# Fitting a nanobody to an SH3b domain

How does a binder hold a surface where greasy side chains lie among charged ones? This site, on an SH3b domain-containing protein from Rhodospirillales, mixes leucine, isoleucine, proline and tryptophan with lysine, arginine and glutamate. A nanobody must cover the nonpolar groups without leaving buried charges unpartnered.

Target sequence: MKYLNYRSLLTIFLIFSLTTLKAMAQTGLPLPRFVSLKSEKVNLRHGPGKRYPIKWILVYKHMPVEIIAEYKDWRKVREWQGSIGWIKKTLLSGQRWVIIRKGSQTLRRSRRTDSRIIAKIGKKVIGKLKKCTISWCRIQFPRYTGWMRHNQLWGVYPSEKYK

Starting nanobody: EVQLVESGGGLVQPGGSLRLSCVGSGRLSDYAFMGWYRQAPGQEPEFLARIFSTGRIYYADSVKGRFTISRDLAKSTVYLQMDYLKPEDTAVYYCNADYIFSPEEAWGQGTQVTVSS

This is the structural model for those sequences.
Amino acid sequence: MKYLNYRSLLTIFLIFSLTTLKAMAQTGLPLPRFVSLKSEKVNLRHGPGKRYPIKWILVYKHMPVEIIAEYKDWRKVREWQGSIGWIKKTLLSGQRWVIIRKGSQTLRRSRRTDSRIIAKIGKKVIGKLKKCTISWCRIQFPRYTGWMRHNQLWGVYPSEKYK
Amino acid sequence: EVQLVESGGGLVQPGGSLRLSCVGSGRLSDYAFMGWYRQAPGQEPEFLARIFSTGRIYYADSVKGRFTISRDLAKSTVYLQMDYLKPEDTAVYYCNADYIFSPEEAWGQGTQVTVSS
């Protein structure tokens, strides 16, 4: 009779559901995600702990980094030149910033490719991310605020919306 | 240290398809990401695709719509399905990964893909 197998099917389904729930990050926050350096000097370490050697000392306050893994109070990050290492979570801010990877990127007055160019922004310049629509981001640089496409920036995902 | 072994490269005609495979020696759930790069002679390495432990996927604009990354967790394998291949896709293709417990990214030895009539 069909009812004799119903409870067995439910048990199998619940077991599969529980195993898939373990794929989430421990904090429940998205992986990967962009964050920024909170401090003027931040140690990037070989492992998740103060006992691990320092790989680099990052000296760009607000530099964006991409969190790719989490372990206790430590975050495994990628930086814009491709280095990977661990940073203590207290040295990271959820505030969003971007960096220019390639020199001479146009910053525009409005969200159009034919809009007036208000500045050209050089390599390694860091700006505050104010907003992204699906196609354009508004960035505040030291002397100029304007619009750029996502592919001009490091620190945002393709088509990422941000408010 | 983790090992990555690529396979599935070869000679294919323009418009054809290939599927590359990359087998990792660690459990796939312990990789922060796995992905694919390529390098043609005299060129800088080019990012193609990456899949993160959460299943989130990113593609380079140059291959979006033609290349598809996927994985089989039971086999510790990541795939790159390449469709509508062009001569410009000729390169050595490398599997790349970050194993969470390793201090450095891992790289495979590479597999040659040649698109020629």
């Amino acid at each position: 009779m069909k009812y004799l197998n119903y409870r067995s099917l439910l048990t199998i389904f619940l077991i599969f559901s529980l195993t898939t729930l373990k794929a989430m990050a421990q904090t429940g926050l998205p992986l990967p995600r962009f964050v920024s350096l909170k401090s003027e000097k931040v140690n990037l370490r070989h492992g998740p702990g103060k006992r691990y050697p320092i790989k680099w000392i990052l000296v760009y306050k607000h530099m964006p980094v991409e969190i790719i893994a989490e372990y206790k109070d430590w975050r495994k990050v990628r930086e814009w030149q491709g280095s990977i290492g661990w940073i203590k979570k207290t040295l990271l801010s959820g505030q969003r910033w971007v960096i220019i990877r390639k020199g001479s990127q146009t910053l525009r007055r409005s969200r159009r490719t034919d809009s007036r160019i208000i500045a050209k922004i050089g390599k390694k310049v860091i700006g505050k991310l104010k907003k992204c629509t699906i196609s354009w981001c508004r960035i505040q640089f030291p002397r100029y605020t304007g619009w750029m496409r996502h592919n001009q920036l490091w620190g945002v995902y393709p088509s990422e919306k941000y408010k | 240290e983790v090992q990555l072994v690529e396979s599935g490269g070869g000679l294919v005609q323009p418009g054809g398809s290939l599927r590359l495979s990359c087998v990792g020696s660690g459990r796939l759930s312990d990789y922060a990401f796995m992905g694919w790069y390529r390098q043609a002679p005299g060129q800088e390495p080019e990012f193609l695709a990456r899949i993160f432990s959460t299943g989130r996927i990113y593609y380079a604009d140059s291959v979006k719509g033609r290349f598809t990354i996927s994985r089989d967790l039971a086999k510790s394998t990541v795939y790159l399905q390449m469709d509508y291949l062009k001569p410009e896709d000729t390169a050595v293709y490398y599997c790349n990964a970050d194993y969470i417990f390793s201090p450095e990214e891992a790289w495979g030895q590479g597999t040659q893909v040649t698109v020629s009539s």

Every structure here is computed, and every change in binding is a prediction rather than a measurement. Residues are numbered sequentially along each chain, not by an antibody scheme. Each variant mutates the parent, meaning the best design so far, and is compared with it.

## 1. Arg50Lys + Phe52Trp

Is predicted binding gained or reduced with Arg50Lys + Phe52Trp? Greatly reduced, and the model cannot place the variant reliably. In the parent's CDR2, Arg50 sits near the like charge of target Arg78, while Phe52 rests on target Pro32 and Ile68. Lysine keeps the positive charge, and tryptophan may be too bulky for its spot.

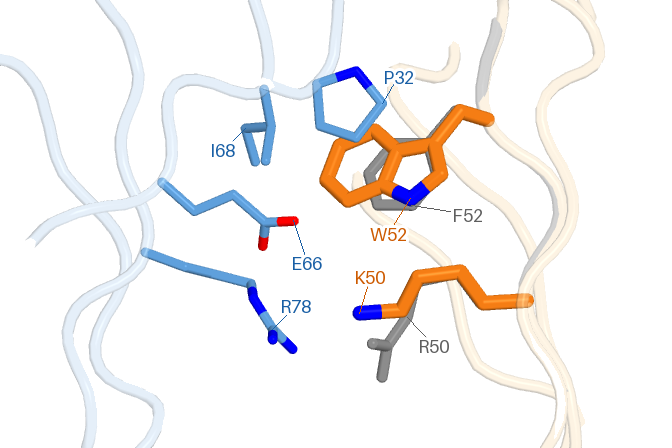
Arg50Lys + Phe52Trp overlaid on the parent's pose near target Pro32, Ile68 and Arg78, with old side chains gray, new ones orange and target residues blue. These views use one predicted model apiece and draw its polar contacts as dashes; only those that persist from model to model count as bonds in the text.

## 2. Ala32Val + Ile100Leu

Should you prioritize Ala32Val + Ile100Leu when choosing binders to make? Yes, predicted binding rises sharply, and this becomes the parent. In CDR1, Ala32 touches target Ile68, and valine reaches target Ala69 as well. In CDR3, Leu100 gives up isoleucine's contact with that alanine but keeps the packing on target Trp86 and the backbone hydrogen bond to target Lys76.

Elsewhere, binder Phe33 leaves target Arg78 and binder Tyr58 leaves target Pro158. The new pair plausibly fits the nonpolar surface more snugly, though neither mutation can be credited alone.

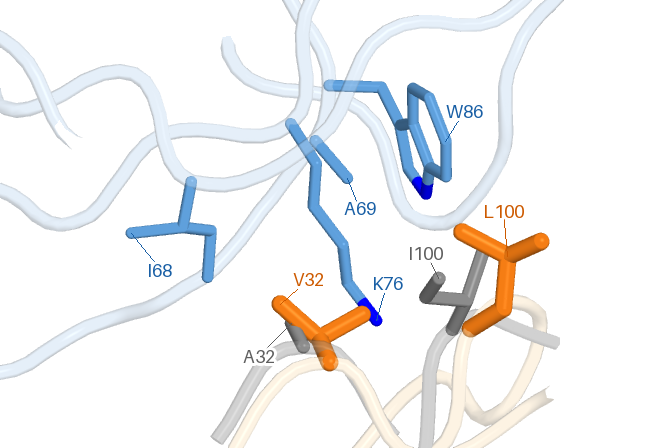
Ala32Val + Ile100Leu with target Ile68, Ala69, Lys76 and Trp86.

## 3. Phe33Glu + Phe52Leu

Does Phe33Glu + Phe52Leu retain less predicted affinity than the parent? Yes, far less, with no dependable pose. The parent's Phe33 in CDR1 covers target Ile68 and Ile84, and its Phe52 shares the first of these. Putting a charge against isoleucines while shrinking the neighboring side chain probably spoils that packing.

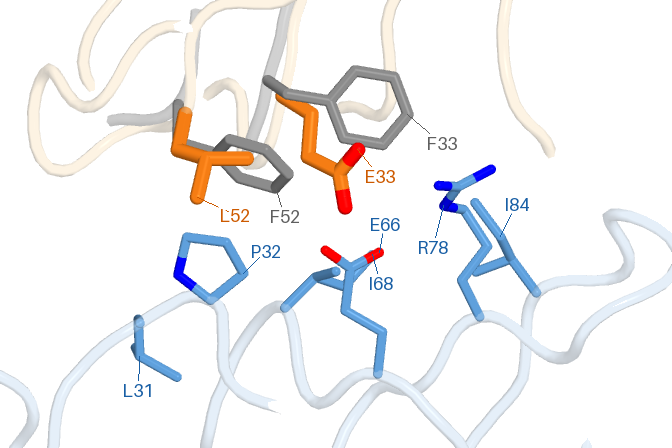
Phe33Glu + Phe52Leu on the parent's pose, near target Pro32, Ile68 and Ile84.

## 4. Thr54Asp + Arg56Trp

Is Thr54Asp + Arg56Trp a predicted improvement? No, it is a long step backward, and its placement is uncertain. In the parent's CDR2, Thr54 both packs against target Leu31 and hydrogen-bonds to its backbone, while Arg56 lies on target Pro32. Aspartate lacks threonine's hydroxyl and methyl, and a rigid tryptophan may not settle where flexible arginine does.

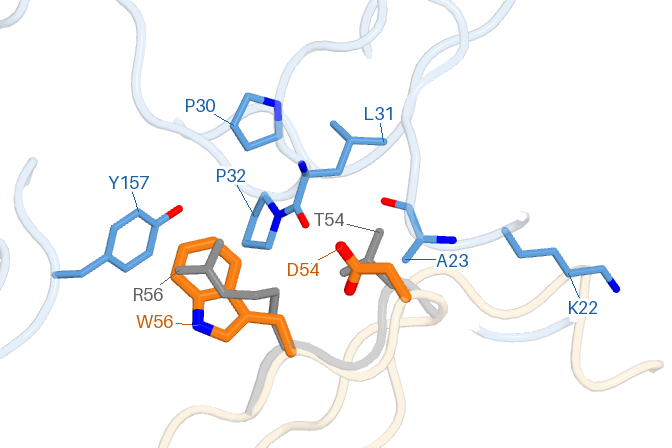
Thr54Asp + Arg56Trp on the parent's pose, near target Leu31 and Pro32.

## 5. Phe52Leu + Tyr58Gln

So if you introduce Phe52Leu + Tyr58Gln, does predicted binding go down? Yes, steeply, and no convincing complex emerges. Both original CDR2 rings contact target Pro32, and binder Tyr58 also meets target Tyr157. Aromatic faces pack well on proline, so losing both is a likely cause.

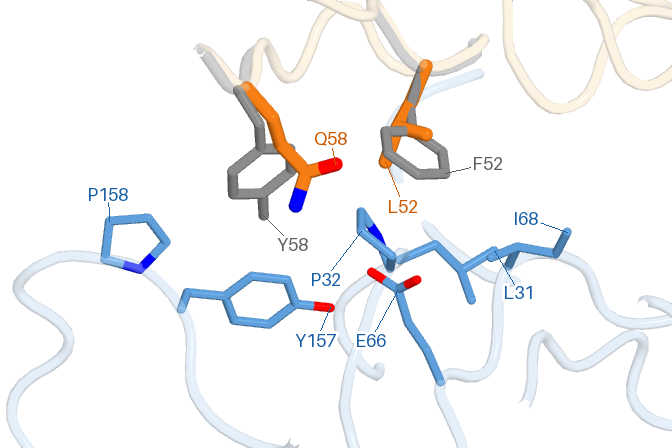
Phe52Leu + Tyr58Gln on the parent's pose, near target Pro32, Ile68 and Tyr157.

## 6. Ser29Arg + Thr54Asn

Which better describes Ser29Arg + Thr54Asn, a stronger predicted binder or a weaker one? A much weaker one, without a trustworthy pose. Binder Ser29 in CDR1 has no lasting target contact to lose. Asparagine can donate a hydrogen bond but may not reproduce threonine's fit against target Leu31. The added arginine could also be responsible.

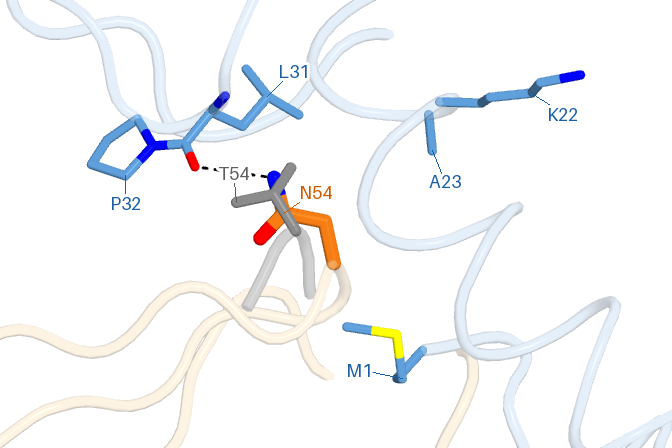
Thr54Asn with target Leu31, Pro32 and nearby residues.

## 7. Asp30Ser + Leu100Tyr

Is predicted binding gained or reduced with Asp30Ser + Leu100Tyr? Heavily reduced. Position 30 in CDR1 makes no consistent contact before or after. Tyr100 keeps the backbone bond to target Lys76, trades target Trp86 for Ala69, and adds a hydrogen bond to the backbone of target Glu70.

However, binder Asp98 stops packing on target Lys76 and Ile84, and binder Ser102 loses its backbone bond to that lysine. The larger ring may unsettle CDR3 at a cost that one new bond cannot repay.

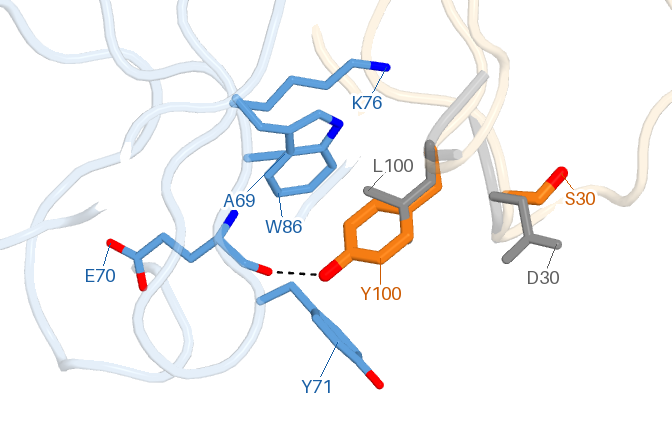
Asp30Ser + Leu100Tyr with target Ala69, Glu70, Lys76 and Trp86.

## 8. Phe33Tyr + Glu105Pro

Should you prioritize Phe33Tyr + Glu105Pro? There is no particular reason to, as predicted binding is about unchanged, and the parent stays. Tyr33 covers target Ile68 and Ile84 as phenylalanine does, and Pro105 in CDR3 takes over glutamate's contact with target Ile84. The pose shifts, and binder Asp98 loses its packing on target Lys76 and Ile84. Both mutations may be neutral, or they may cancel.

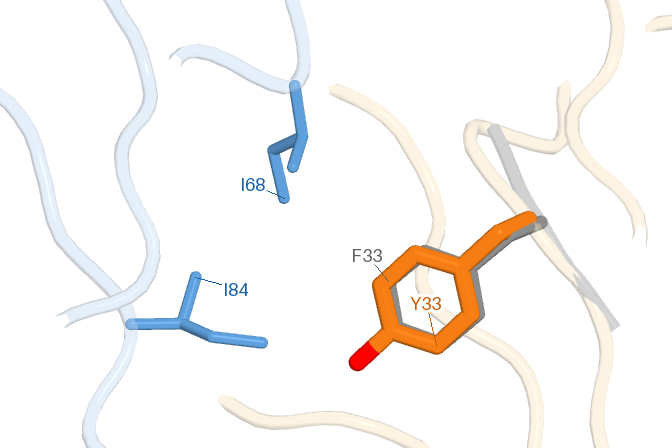
Phe33Tyr with target Ile68 and Ile84, the old binder overlaid on the new pose.

## 9. Tyr99Phe + Glu105Pro

Does Tyr99Phe + Glu105Pro retain less predicted affinity than the parent? No, it holds more and becomes the new parent. Position 99 in CDR3 bonds to target Lys76 through its backbone with either ring, and Pro105 again meets target Ile84. Binder Asp61, in the framework, gains a hydrogen bond to target Asn151. Binder Asp98 loses the same packing as in the previous variant, and binder Phe101 leaves target Trp86.

Proline may stiffen the loop and suit an isoleucine better than a charge does. Yet it brings no net gain alongside Phe33Tyr, so the credit stays with the pair.

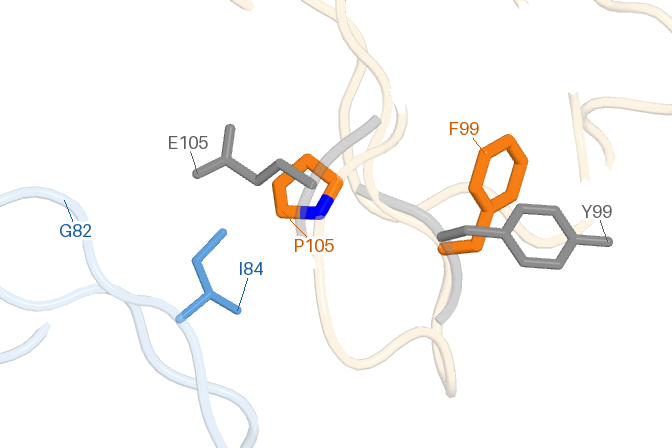
Tyr99Phe + Glu105Pro with target Gly82 and Ile84.

## 10. Thr54Asp + Tyr58Ser

Is Thr54Asp + Tyr58Ser a predicted improvement? No, it falls far behind, and the model finds no settled arrangement. The mutations remove the threonine that holds target Leu31 and the ring that spans target Pro32 and Tyr157. Serine is probably too small to cover that surface, and aspartate is a poor partner for leucine.

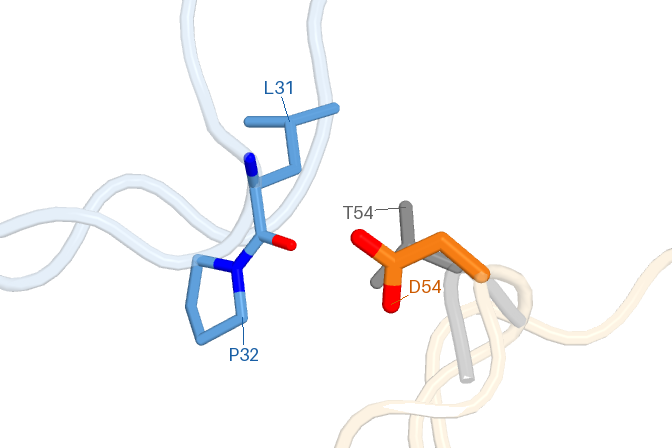
Thr54Asp on the parent's pose, beside target Leu31 and Pro32.

## 11. Asp98Met + Ser102Gly

So if you introduce Asp98Met + Ser102Gly, does predicted binding go down? Yes, it drops a long way, leaving the pose in doubt. In the parent's CDR3, Asp98 forms a salt bridge with target Lys76, and Ser102 bonds to the same lysine through its backbone. Methionine cannot pair with the charge, and glycine may loosen the loop.

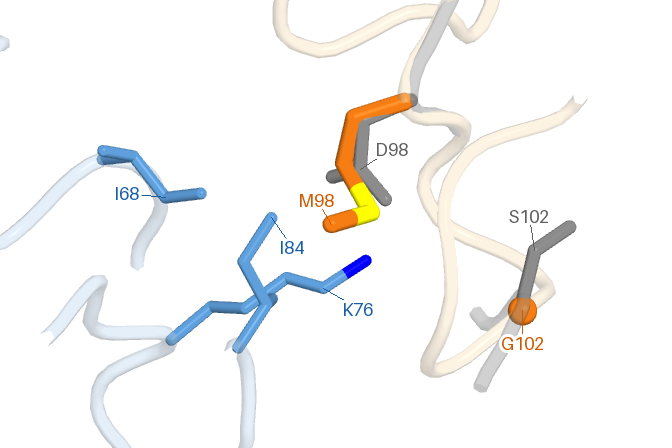
Asp98Met + Ser102Gly on the parent's pose, near target Ile68, Lys76 and Ile84.

## 12. Val32Ala + Pro105Asp

Is Val32Ala + Pro105Asp predicted to be a stronger binder or a weaker one? Far weaker, with no credible docking. The parent's Val32 touches target Ile68 and Ala69, and its Pro105 touches target Ile84. Less nonpolar coverage could explain the loss, but only partly, since the starting design docks with alanine and an acidic residue at these positions.

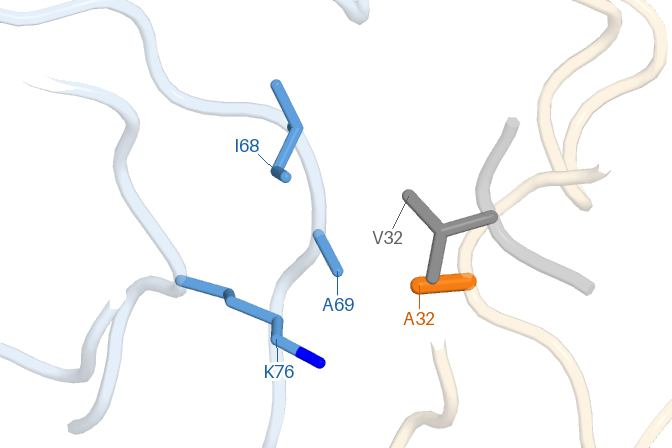
Val32Ala with target Ile68, Ala69 and Lys76.

## 13. Phe52Tyr + Phe99Leu

Is predicted binding gained or reduced with Phe52Tyr + Phe99Leu? Reduced. Tyr52 keeps the packing on target Pro32 and Ile68 and adds a hydrogen bond to target Glu66, while Leu99 keeps the backbone bond to target Lys76. These contacts do not explain the decline. Burying a hydroxyl may be costly, or the ring at 99 may support the loop.

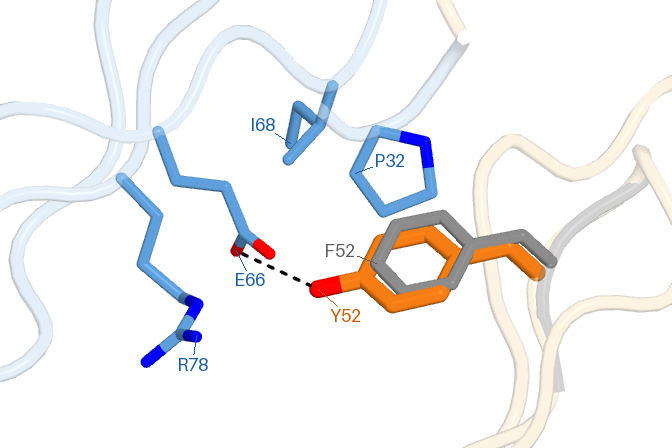
Phe52Tyr with target Pro32, Glu66, Ile68 and Arg78.

## 14. Val32Tyr + Arg56Phe

Should you prioritize Val32Tyr + Arg56Phe? No, predicted binding falls sharply, and the complex cannot be modelled with confidence. Tyrosine may overfill the space where binder Val32 meets target Ile68 and Ala69. Phenylalanine, like tryptophan earlier, may be a poor substitute for binder Arg56 on target Pro32.

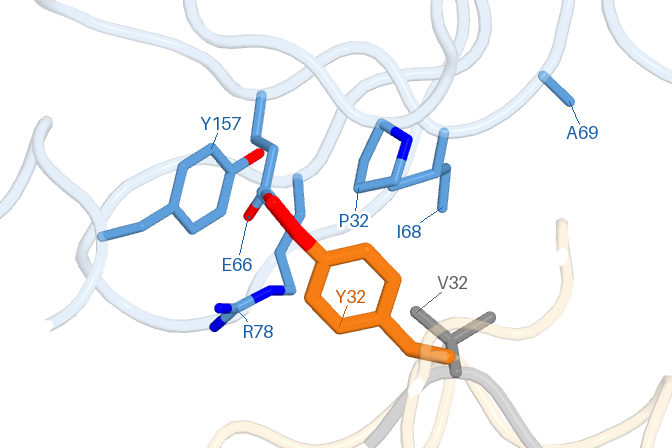
Val32Tyr with target Ile68, Ala69 and surrounding residues.

## 15. Asp98Tyr + Glu104Gln

Does Asp98Tyr + Glu104Gln retain less predicted affinity than the parent? Yes, much less, and its position on the target is unresolved. In the parent's CDR3, Asp98 pairs with target Lys76 and Glu104 with target Lys55. Neutral replacements can form neither salt bridge, which probably accounts for the loss.

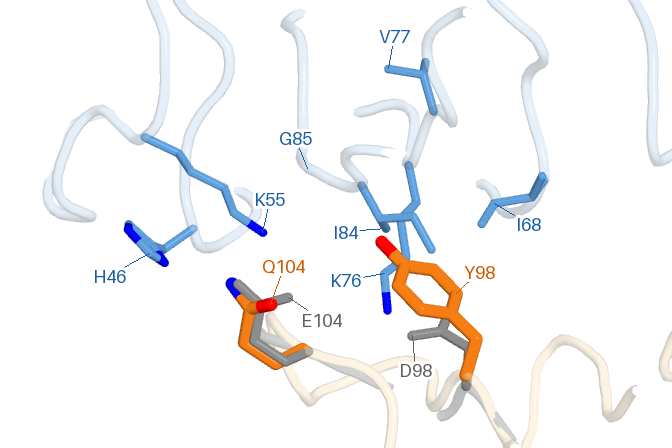
Asp98Tyr + Glu104Gln on the parent's pose, near target Lys55 and Lys76.

## 16. Phe52Leu + Pro105Phe

Is Phe52Leu + Pro105Phe a predicted improvement? No, it is a large step backward, and the nanobody docks differently. Leu52 keeps target Pro32 but exchanges target Ile68 for Leu31. Position 105 leaves target Ile84 for target Phe34, Tyr157 and Pro158. These aromatic contacts apparently do not make up for the original fit.

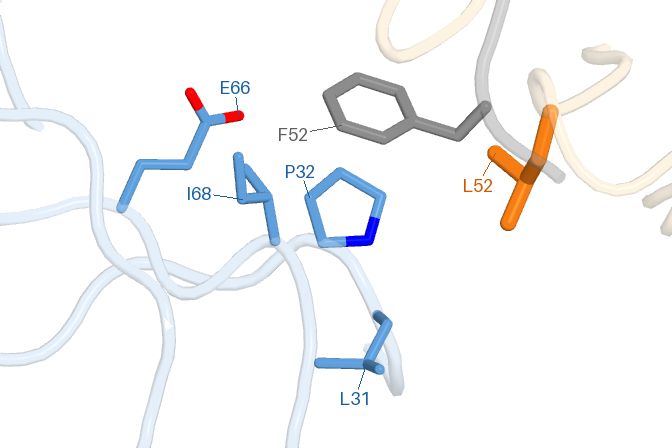
Phe52Leu with target Leu31, Pro32, Glu66 and Ile68.

## What this target wants

The best design is variant 9, carrying Ala32Val + Tyr99Phe + Ile100Leu + Glu105Pro. It is predicted to bind far better than the starting nanobody, and its interface is modelled with confidence.

Final nanobody: EVQLVESGGGLVQPGGSLRLSCVGSGRLSDYVFMGWYRQAPGQEPEFLARIFSTGRIYYADSVKGRFTISRDLAKSTVYLQMDYLKPEDTAVYYCNADFLFSPEPAWGQGTQVTVSS

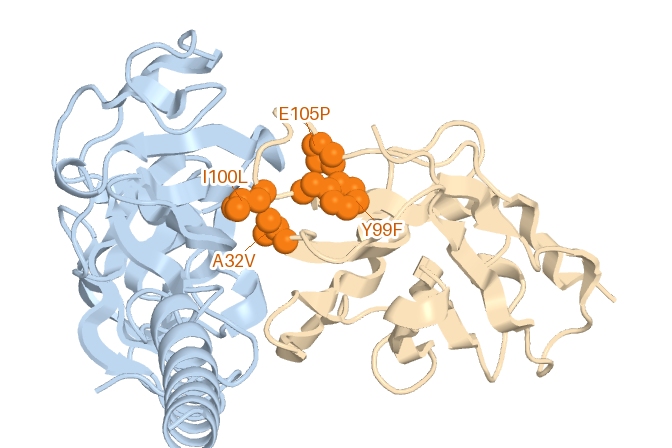
The final complex, with the target pale blue, the binder pale orange and side chains that differ from the start as orange spheres.

Because the mutations come in pairs, preferences at single positions are inferences. The predictions favor closely fitted nonpolar groups around target Ile68, Ala69 and Ile84, supplied by binder Val32, an aromatic ring at 33, Phe52 and Pro105. They favor keeping binder Thr54 against target Leu31, with binder Phe52, Arg56 and Tyr58 around target Pro32.

In CDR3, they favor acidic side chains at 98 and 104 for target Lys76 and Lys55, Phe99, and leucine at 100 against target Trp86. The loop's shape probably matters too, since binder residues 99, 100, 102 and 103 reach those lysines through backbone hydrogen bonds.

The predictions argue against replacing binder Phe52 or Thr54, putting large rings at 32, 56, 100 or 105, stripping the rings from 33 or 58, and removing the lysines' acidic partners. They also give no reason to chase an extra hydrogen bond at the expense of a fit that is already there.